Scientist: The binder covers a patch of helix, strands and loops on a DUF4288 domain-containing protein from Micromonospora. It is an antibody Fv, numbered sequentially along each chain.

Target: MARKTYQVIVRGRFAPLDDEQRAALLAKADDHDVFRAKFTEEGTVTYERSLLAFTFRCLVPATDEDGEAVVIGKAEALAAAAVSGIGADYRDLRSVSTDLDNIKIRRREHRYS

Starting design: VH: QVQLLESGAELARPGASVKLSCKASGYNSIFSISQWVRQRPGQGLEWIGAIVLNEGITRYSQKFKGKATLTADTSSSTASMQLSSLASEDSAVYYCARIILNTEYWGQGTSVTVSS VL: DIQMTQSPSSLSASLGGKVTITCKANQDIRKYIAWYQHKPGKGPRLLIYYNDTLESGISSRFSGSGSGRDYSFSISNLEPEDAATYYCLQYFSSSPTFGGGTKLEIK

Predicted structure:
């Protein structure tokens, strides 16, 4: 059975940050610039120096049976872990996804007969 | 697979404006970045600016602030650069790059000639 | 803006040989450097990003190294198609800058 891969973008707002959290995020801000973002299964988190919001970008492998809600749930779990990993919390998440492996990949897999 | 369609060559008078475009097709993506670079005759490459299509976030070279304005239309996957107050030193080949799914794609360039 | 000093400005080399081009930044750029190939009539081509990572589809004949302010780019086993102008680009700052370029001729 063919596997699908989804490109997912998760956006959220930082929960209130104390002074130490703000200083830590600003110290690393150059590493979290949107122009360094990558779509990987691990994902990348980016934010601006305003520290109001963040964006998480990832790839989610899925089966044909996985619905969009399952895909988004996996991505949002990864985003929450990534935000915790940079020492912050979030207060909301909004996501968009698209099926990355639509027409062209299936054409390549039919190489015989 | 990914195809970049760039707008055609421009001839302009000093003081005029032109708008260059760069449309990407042939892939399904909700995120892309457009970068713009130029080369004046006999000169090296100059980085102009970049825009995140789906977010509208921009970065500009200090030299090109006020000269270049980047915009994007995510639904058509088109990035545009308007060059204003054109002068003879703006005559150059202008290149669009698109970053899609971690891969960087380059156009062939669009010539802009500014003459009186 | 971060200034990138690229050397040499031009060089000639023989088929099958190896060349090395350098870029020096006027401040630490923490390996946020890319290397481009540019041929007349064509768009630039990204070869290497983040100091030493090959772009998809680029031959391992191209390599990069360095740290801090000092970076190098090499082409081994030179082929005729390698004749081009090569540029470094720092993208550590929000205003990336190119080096002056190195024109490579294959003799």

How do we judge a mutation?

Colleague: Each design is compared with the working design, the best so far. All structures and binding outcomes come from a model's assessment of the interface, not from measurement.

Scientist: Take heavy-chain Ile33 to Leu with light-chain Phe92 to Glu. Ile33 rests on the target's Phe35, and Phe92's backbone hydrogen-bonds to the target's Arg36. Does binding rise, fall or hold?

Colleague: It is predicted to hold, so the working design stays. Leucine keeps the Phe35 contact. Glutamate adds a salt bridge to Arg36 but sits near the target's Asp30, so attraction and repulsion may cancel.

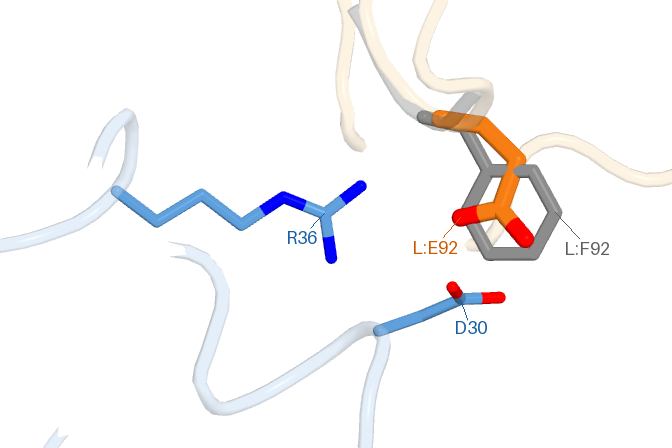
Light-chain Phe92 (gray) to Glu (orange), with the target's Asp30 and Arg36 in blue. In every panel, a dashed line is a polar contact in that particular model; only those that persist from model to model count as bonds in the text.

Scientist: Heavy-chain Arg59 forms salt bridges with the target's Asp33 and Glu48, and light-chain Tyr32 hydrogen-bonds to its Asp31. Is Arg59 to Asp with Tyr32 to Phe an improvement?

Colleague: No, a large predicted step backward. The bridges vanish, aspartate faces the like-charged Asp33, and phenylalanine lacks the hydroxyl for Asp31. Both changes plausibly hurt.

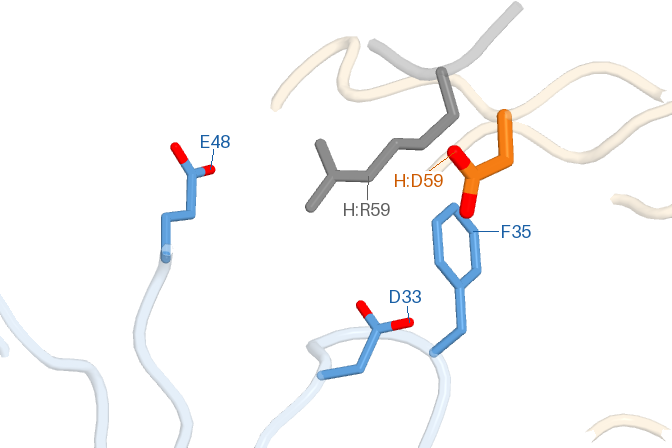
Heavy-chain Arg59 to Asp, with the target's Asp33, Phe35 and Glu48.

Scientist: Could heavy-chain Tyr27 to Glu with light-chain Arg30 to Phe tighten the hold? Tyr27 has no steady contact, while Arg30 pairs with the target's Asp31.

Colleague: No, the modelled hold is looser. Glutamate only grazes the target's Ile103, phenylalanine finds no lasting partner, and the binder shifts. The lost salt bridge is a likely cost.

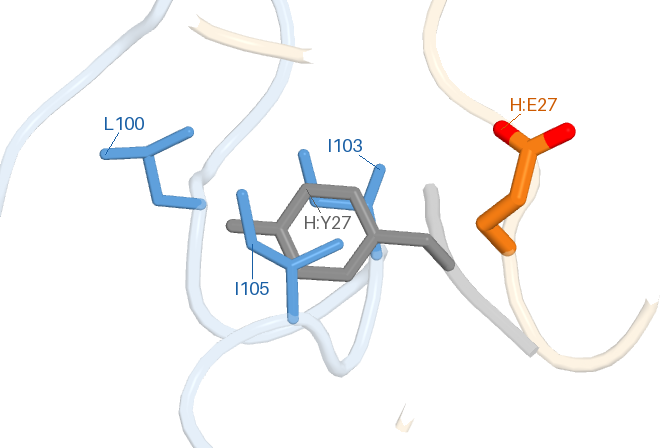
Heavy-chain Tyr27 to Glu, near the target's Leu100, Ile103 and Ile105.

Scientist: Heavy-chain Phe31 lies against the target's Ile9, Val34, Phe39 and Arg57. Is the binder improved by Phe31 to Tyr, plus heavy-chain Ile33 to Val beside the target's Phe35?

Colleague: It appears not; predicted binding worsens. Valine still reaches Phe35, and tyrosine hydrogen-bonds to Arg57 but leaves Val34. The pose shifts, and heavy-chain Asn28 loses its bond to the target's Thr98. The hydroxyl may fit poorly in this largely hydrophobic spot.

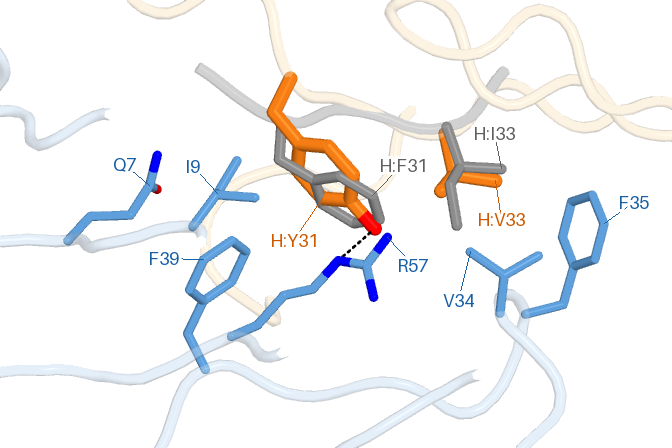
Heavy-chain Phe31 to Tyr and Ile33 to Val, with the target's Ile9, Val34, Phe35, Phe39 and Arg57.

Scientist: How do heavy-chain Arg59 to Lys and light-chain Phe92 to Ser affect the bound state? Arg59 touches the target's Asp33, Glu48 and Phe35; Phe92's backbone meets its Arg36.

Colleague: The model has it stabilised, and this becomes the working design. Lysine keeps the charge and the same partners, and serine keeps the backbone bond, which needs no aromatic ring. Unchanged contacts leave the gain unexplained.

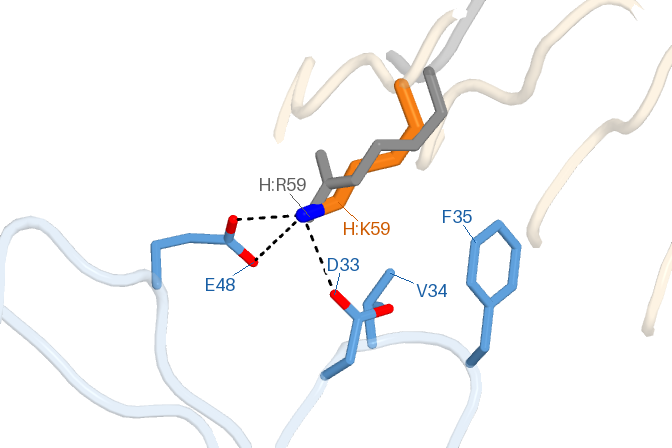
Heavy-chain Arg59 to Lys, with the target's Asp33, Phe35 and Glu48.

Scientist: Heavy-chain Phe31 now rests on the target's Ile9, and light-chain Tyr32 meets its Asp31 and Arg36. Do Phe31 to Ile and Tyr32 to His raise, lower or preserve binding?

Colleague: They lower predicted binding sharply. Isoleucine touches the target's Gln7, Ile9 and Phe39, and histidine hydrogen-bonds to Asp31 and Arg36. But the binder shifts, and heavy-chain Lys59 loses the target's Glu48. Local gains may come at the expense of overall fit.

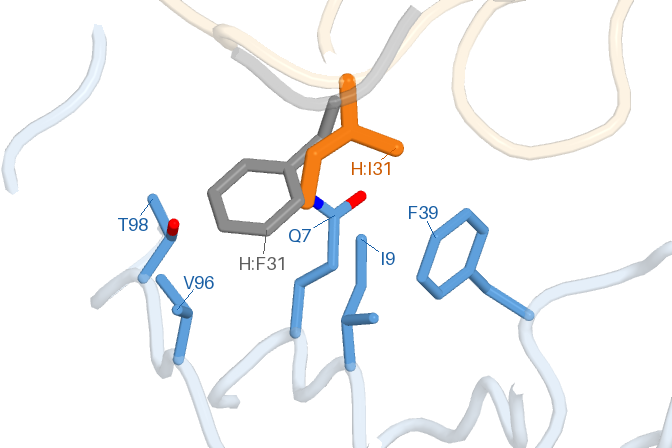
Heavy-chain Phe31 to Ile, with the target's Gln7, Ile9 and Phe39.

Scientist: Does heavy-chain Phe31 to Leu with light-chain Ser92 to Asp beat the working design? The old residues meet the target's Ile9 and, through the backbone, Arg36.

Colleague: No, it is a computed step backward. Aspartate adds a salt bridge to Arg36, but leucine only brushes Ile9, and heavy-chain Asn102 loses its packing against the target's Phe39. Poorer hydrophobic fit may outweigh the new charge pair.

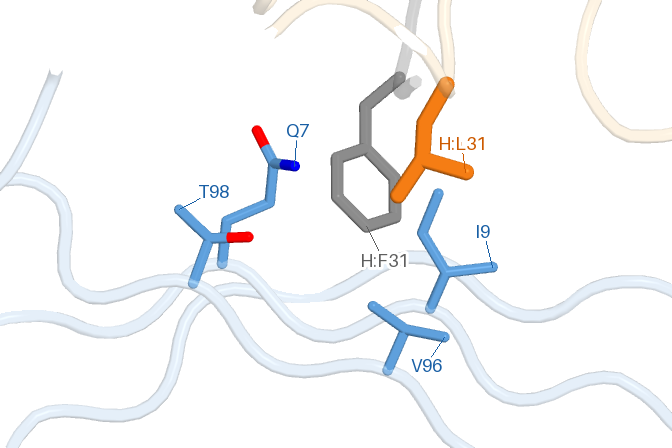
Heavy-chain Phe31 to Leu, near the target's Gln7, Ile9, Val96 and Thr98.

Scientist: Could heavy-chain Phe31 to Leu, again at the target's Ile9, grip better alongside light-chain Arg30 to Phe? Arg30 pairs with the target's Asp31, though near its like-charged Arg36.

Colleague: No, the predicted grip is far looser. Leucine does contact Ile9 here, but the new phenylalanine makes no steady contact. Removing Arg30's repulsion seems not to repay losing its salt bridge.

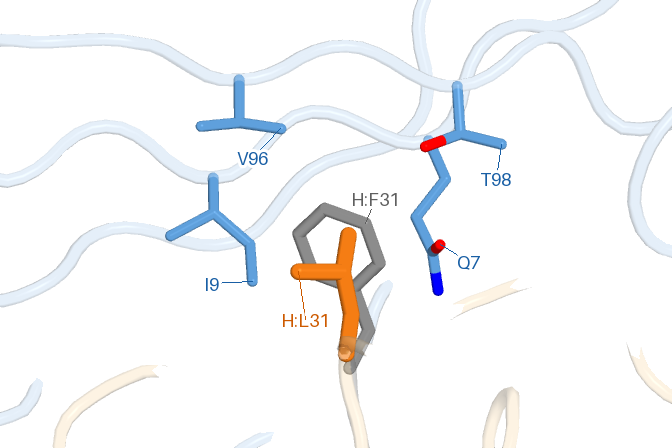
Heavy-chain Phe31 to Leu, beside the target's Gln7, Ile9, Val96 and Thr98.

Scientist: Is the binder improved by heavy-chain Val52 to Leu and light-chain Ser92 to Glu? Val52 touches the target's Val34, and Ser92's backbone bonds to its Arg36.

Colleague: Apparently not; modelled binding worsens. Leucine keeps Val34, and glutamate again bridges to Arg36 while approaching the target's Asp30. Nearby contacts rearrange, with heavy-chain Lys59 and Ile57 losing the target's Glu48, perhaps because leucine needs more room.

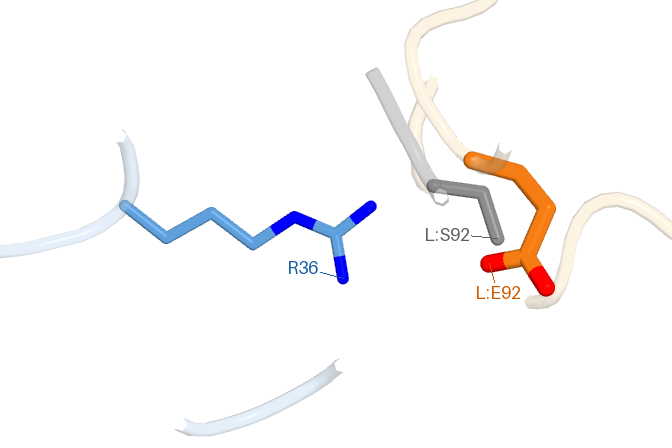
Light-chain Ser92 to Glu, with the target's Arg36.

Scientist: Heavy-chain Leu101 touches the target's Gln7 and Leu100, and light-chain Tyr49 leans on its Lys38. What do Leu101 to Val and Tyr49 to Thr do to the bound state?

Colleague: It is essentially unaltered in the prediction, so we keep the working design. Valine touches Leu100 and the target's Ile103, while threonine loses Lys38. That contact may be dispensable, or valine may compensate.

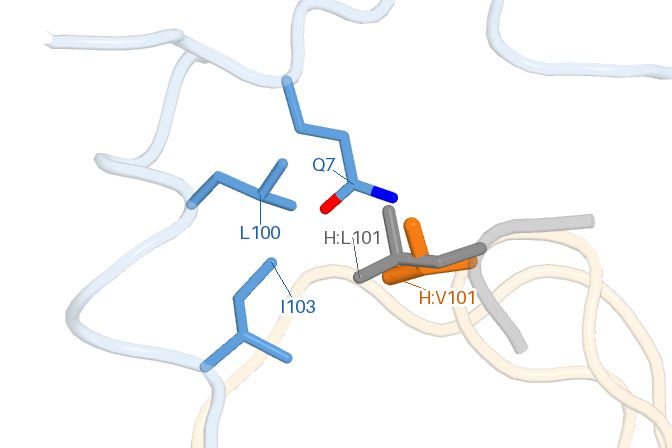
Heavy-chain Leu101 to Val, with the target's Gln7, Leu100 and Ile103.

Scientist: Heavy-chain Lys59 bridges to the target's Asp33 and Glu48, and light-chain Arg30 to its Asp31. Which way does binding go with Lys59 to Val and Arg30 to Ile?

Colleague: Far down, by prediction. Valine retains only the target's Phe35, and isoleucine scarcely reaches Asp31. Hydrophobic side chains cannot pair with these acids, which probably explains the drop.

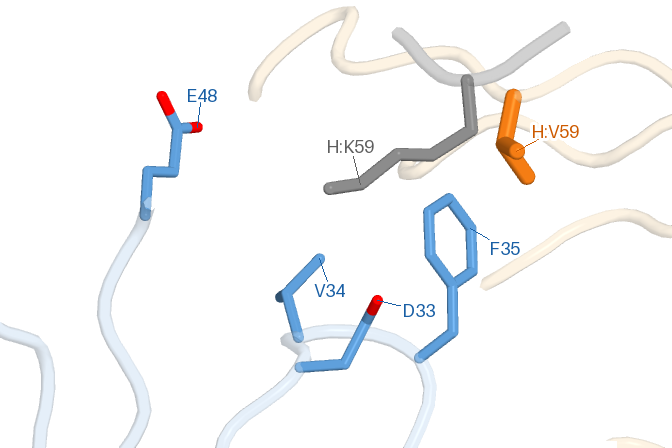
Heavy-chain Lys59 to Val, with the target's Asp33, Phe35 and Glu48.

Scientist: Is heavy-chain Leu101 to Phe with light-chain Tyr49 to Ser an improvement? Leu101 still meets the target's Gln7 and Leu100, and Tyr49 its Lys38.

Colleague: No, a predicted setback. The ring keeps those partners and adds the target's Phe39 and Leu59, but both serine and heavy-chain Asn102 lose Lys38. Since shrinking Tyr49 was tolerated alongside valine, the bulky ring may be disturbing its loop.

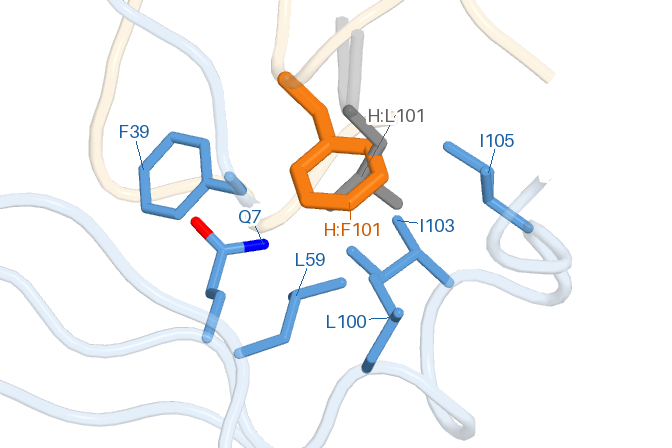
Heavy-chain Leu101 to Phe, with the target's Gln7, Phe39, Leu59 and Leu100.

Scientist: Could heavy-chain Ile57 to Asn and Lys59 to Tyr give a tighter hold? Both old residues meet the target's Glu48, and Lys59 also its Asp33 and Phe35.

Colleague: No, the computed hold loosens. Asparagine hardly reaches Glu48. Tyrosine hydrogen-bonds to it and lies against the target's Val34 and Phe35, but a neutral ring seems a poor substitute for the positive charge.

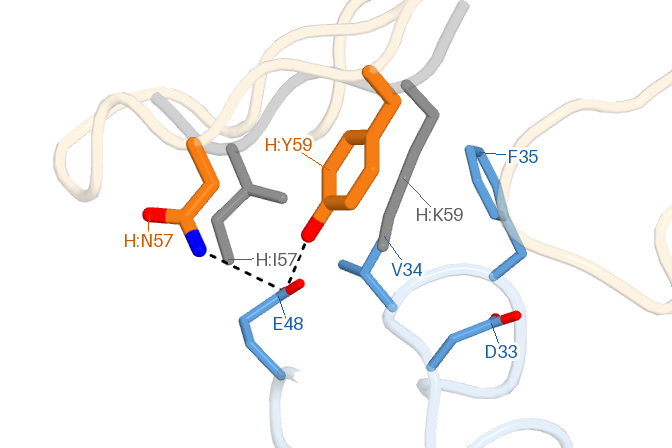
Heavy-chain Ile57 to Asn and Lys59 to Tyr, with the target's Asp33, Val34, Phe35 and Glu48.

Scientist: Heavy-chain Gly26 skims the target's Ile103, and light-chain Ser94 its Asp33 and Phe35. Do Gly26 to Arg and Ser94 to Met improve the binder?

Colleague: It appears so in the model, and both enter the working design. Arginine only grazes the target's Lys104, and methionine Asp33. The binder shifts: heavy-chain Ile33 and Val52 gain Phe35, and heavy-chain Ile57 gains the target's Val34, while heavy-chain Trp47 leaves Phe35 and Lys59 loses Asp33. Any benefit probably comes indirectly, through this reseating.

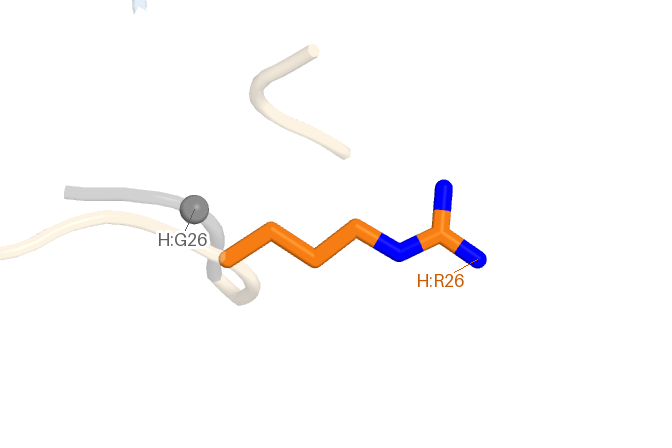
Heavy-chain Gly26 to Arg, with no target residue close enough to be drawn.

Scientist: How does the bound state respond to heavy-chain Ile51 to Ala with light-chain Tyr32 to Phe? Ile51 brushes the target's Phe35; Tyr32 meets its Asp31 and Arg36.

Colleague: It is predicted to be destabilised. Alanine still brushes Phe35 and the ring stays against Arg36, but the hydrogen bond to Asp31 disappears, a likely cost. Heavy-chain Leu101 also slips off the target's Gln7.

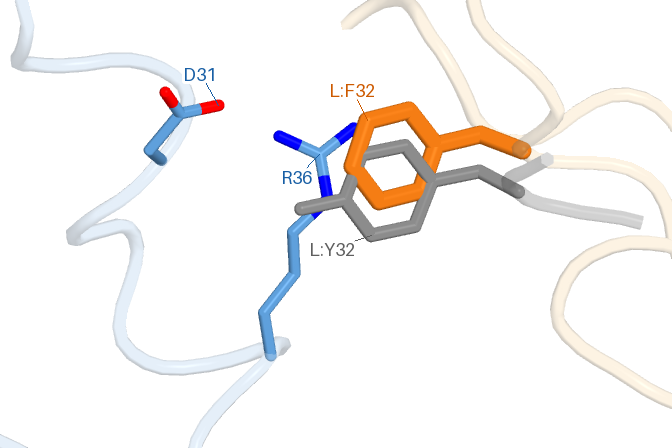
Light-chain Tyr32 to Phe, with the target's Asp31 and Arg36.

Scientist: Heavy-chain Arg26 grazes the target's Lys104, and heavy-chain Leu101 touches its Gln7, Leu100 and Ile103. Do Arg26 to Gly and Leu101 to Asn raise, lower or preserve binding?

Colleague: They raise predicted binding, giving a new working design, so Arg26 is not essential. Glycine skims Ile103, and asparagine hydrogen-bonds to Gln7. The pose shifts, and heavy-chain Asn28 gains hydrogen bonds to the target's Thr98 and the backbone of its Asp99 and Asn102. That network may explain the gain, though neither mutation can be credited alone.

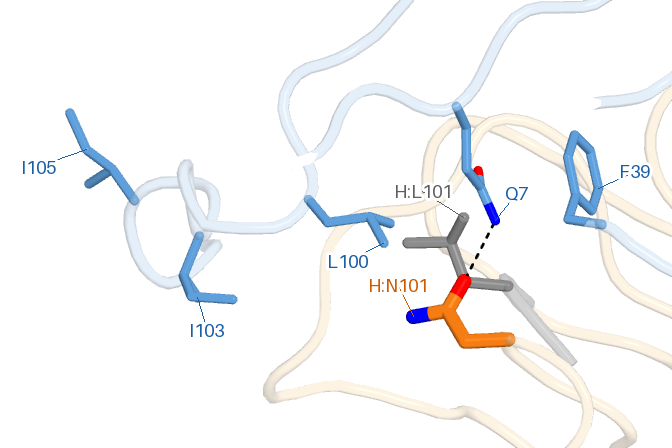
Heavy-chain Leu101 to Asn, with the target's Gln7, Leu100 and Ile103.

Scientist: Is heavy-chain Thr58 to Ile with heavy-chain Asn101 to Ser an improvement? Thr58 brushes the target's Phe35, and Asn101 bonds to its Gln7.

Colleague: No, a modelled step backward. Isoleucine has no steady contact; serine keeps the Gln7 bond and touches the target's Phe39. The binder shifts, and although heavy-chain Lys59 regains the target's Asp33, heavy-chain Asn28 loses its bonds to the target's backbone and heavy-chain Ser29 loses Gln7. Those losses probably dominate.

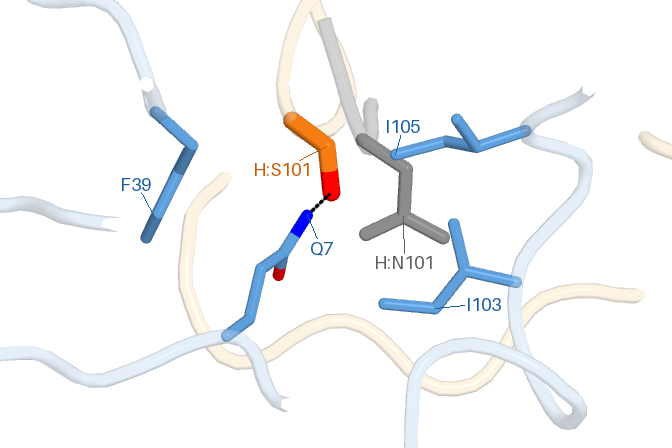
Heavy-chain Asn101 to Ser, with the target's Gln7 and Phe39.

Scientist: Which design comes out best?

Colleague: The one carrying heavy-chain Arg59 to Lys and Leu101 to Asn, plus light-chain Phe92 to Ser and Ser94 to Met. Its predicted binding is far better than the start's, with a confidently modelled interface.

Final design: VH: QVQLLESGAELARPGASVKLSCKASGYNSIFSISQWVRQRPGQGLEWIGAIVLNEGITKYSQKFKGKATLTADTSSSTASMQLSSLASEDSAVYYCARIINNTEYWGQGTSVTVSS VL: DIQMTQSPSSLSASLGGKVTITCKANQDIRKYIAWYQHKPGKGPRLLIYYNDTLESGISSRFSGSGSGRDYSFSISNLEPEDAATYYCLQYSSMSPTFGGGTKLEIK

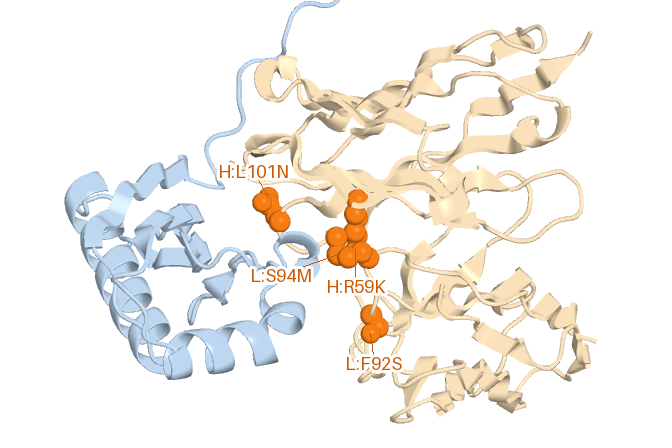
The final complex, with the target pale blue, the binder pale orange and side chains differing from the start as orange spheres.

Scientist: So what does this target want?

Colleague: The predictions favor hydrophobic cover for its Val34 and Phe35, supplied by heavy-chain Ile33, Ala50, Val52 and Ile57, with heavy-chain Phe31 reaching its Phe39 and heavy-chain Ile30 lying along its strands. Polar heavy-chain residues complete the fit: Ser29 and Asn101 at the target's Gln7, Asn28 at its Thr98 and neighbouring backbone, and Glu55 opposite its Arg11 and Arg57.

They also favor light-chain Arg30 and Tyr32 facing the target's Asp31, and a positive residue at heavy-chain 59, although the final lysine shows no steady salt bridge. Serine suffices at light-chain 92, where the backbone binds the target's Arg36.

Mutations came in pairs, so individual blame is uncertain. Still, the predictions argue against removing those positive charges or the light-chain Tyr32 hydroxyl, replacing heavy-chain Phe31, or putting a bulky ring at heavy-chain 101. An acid at light-chain 92 brings a salt bridge, but no design carrying one shows a predicted gain.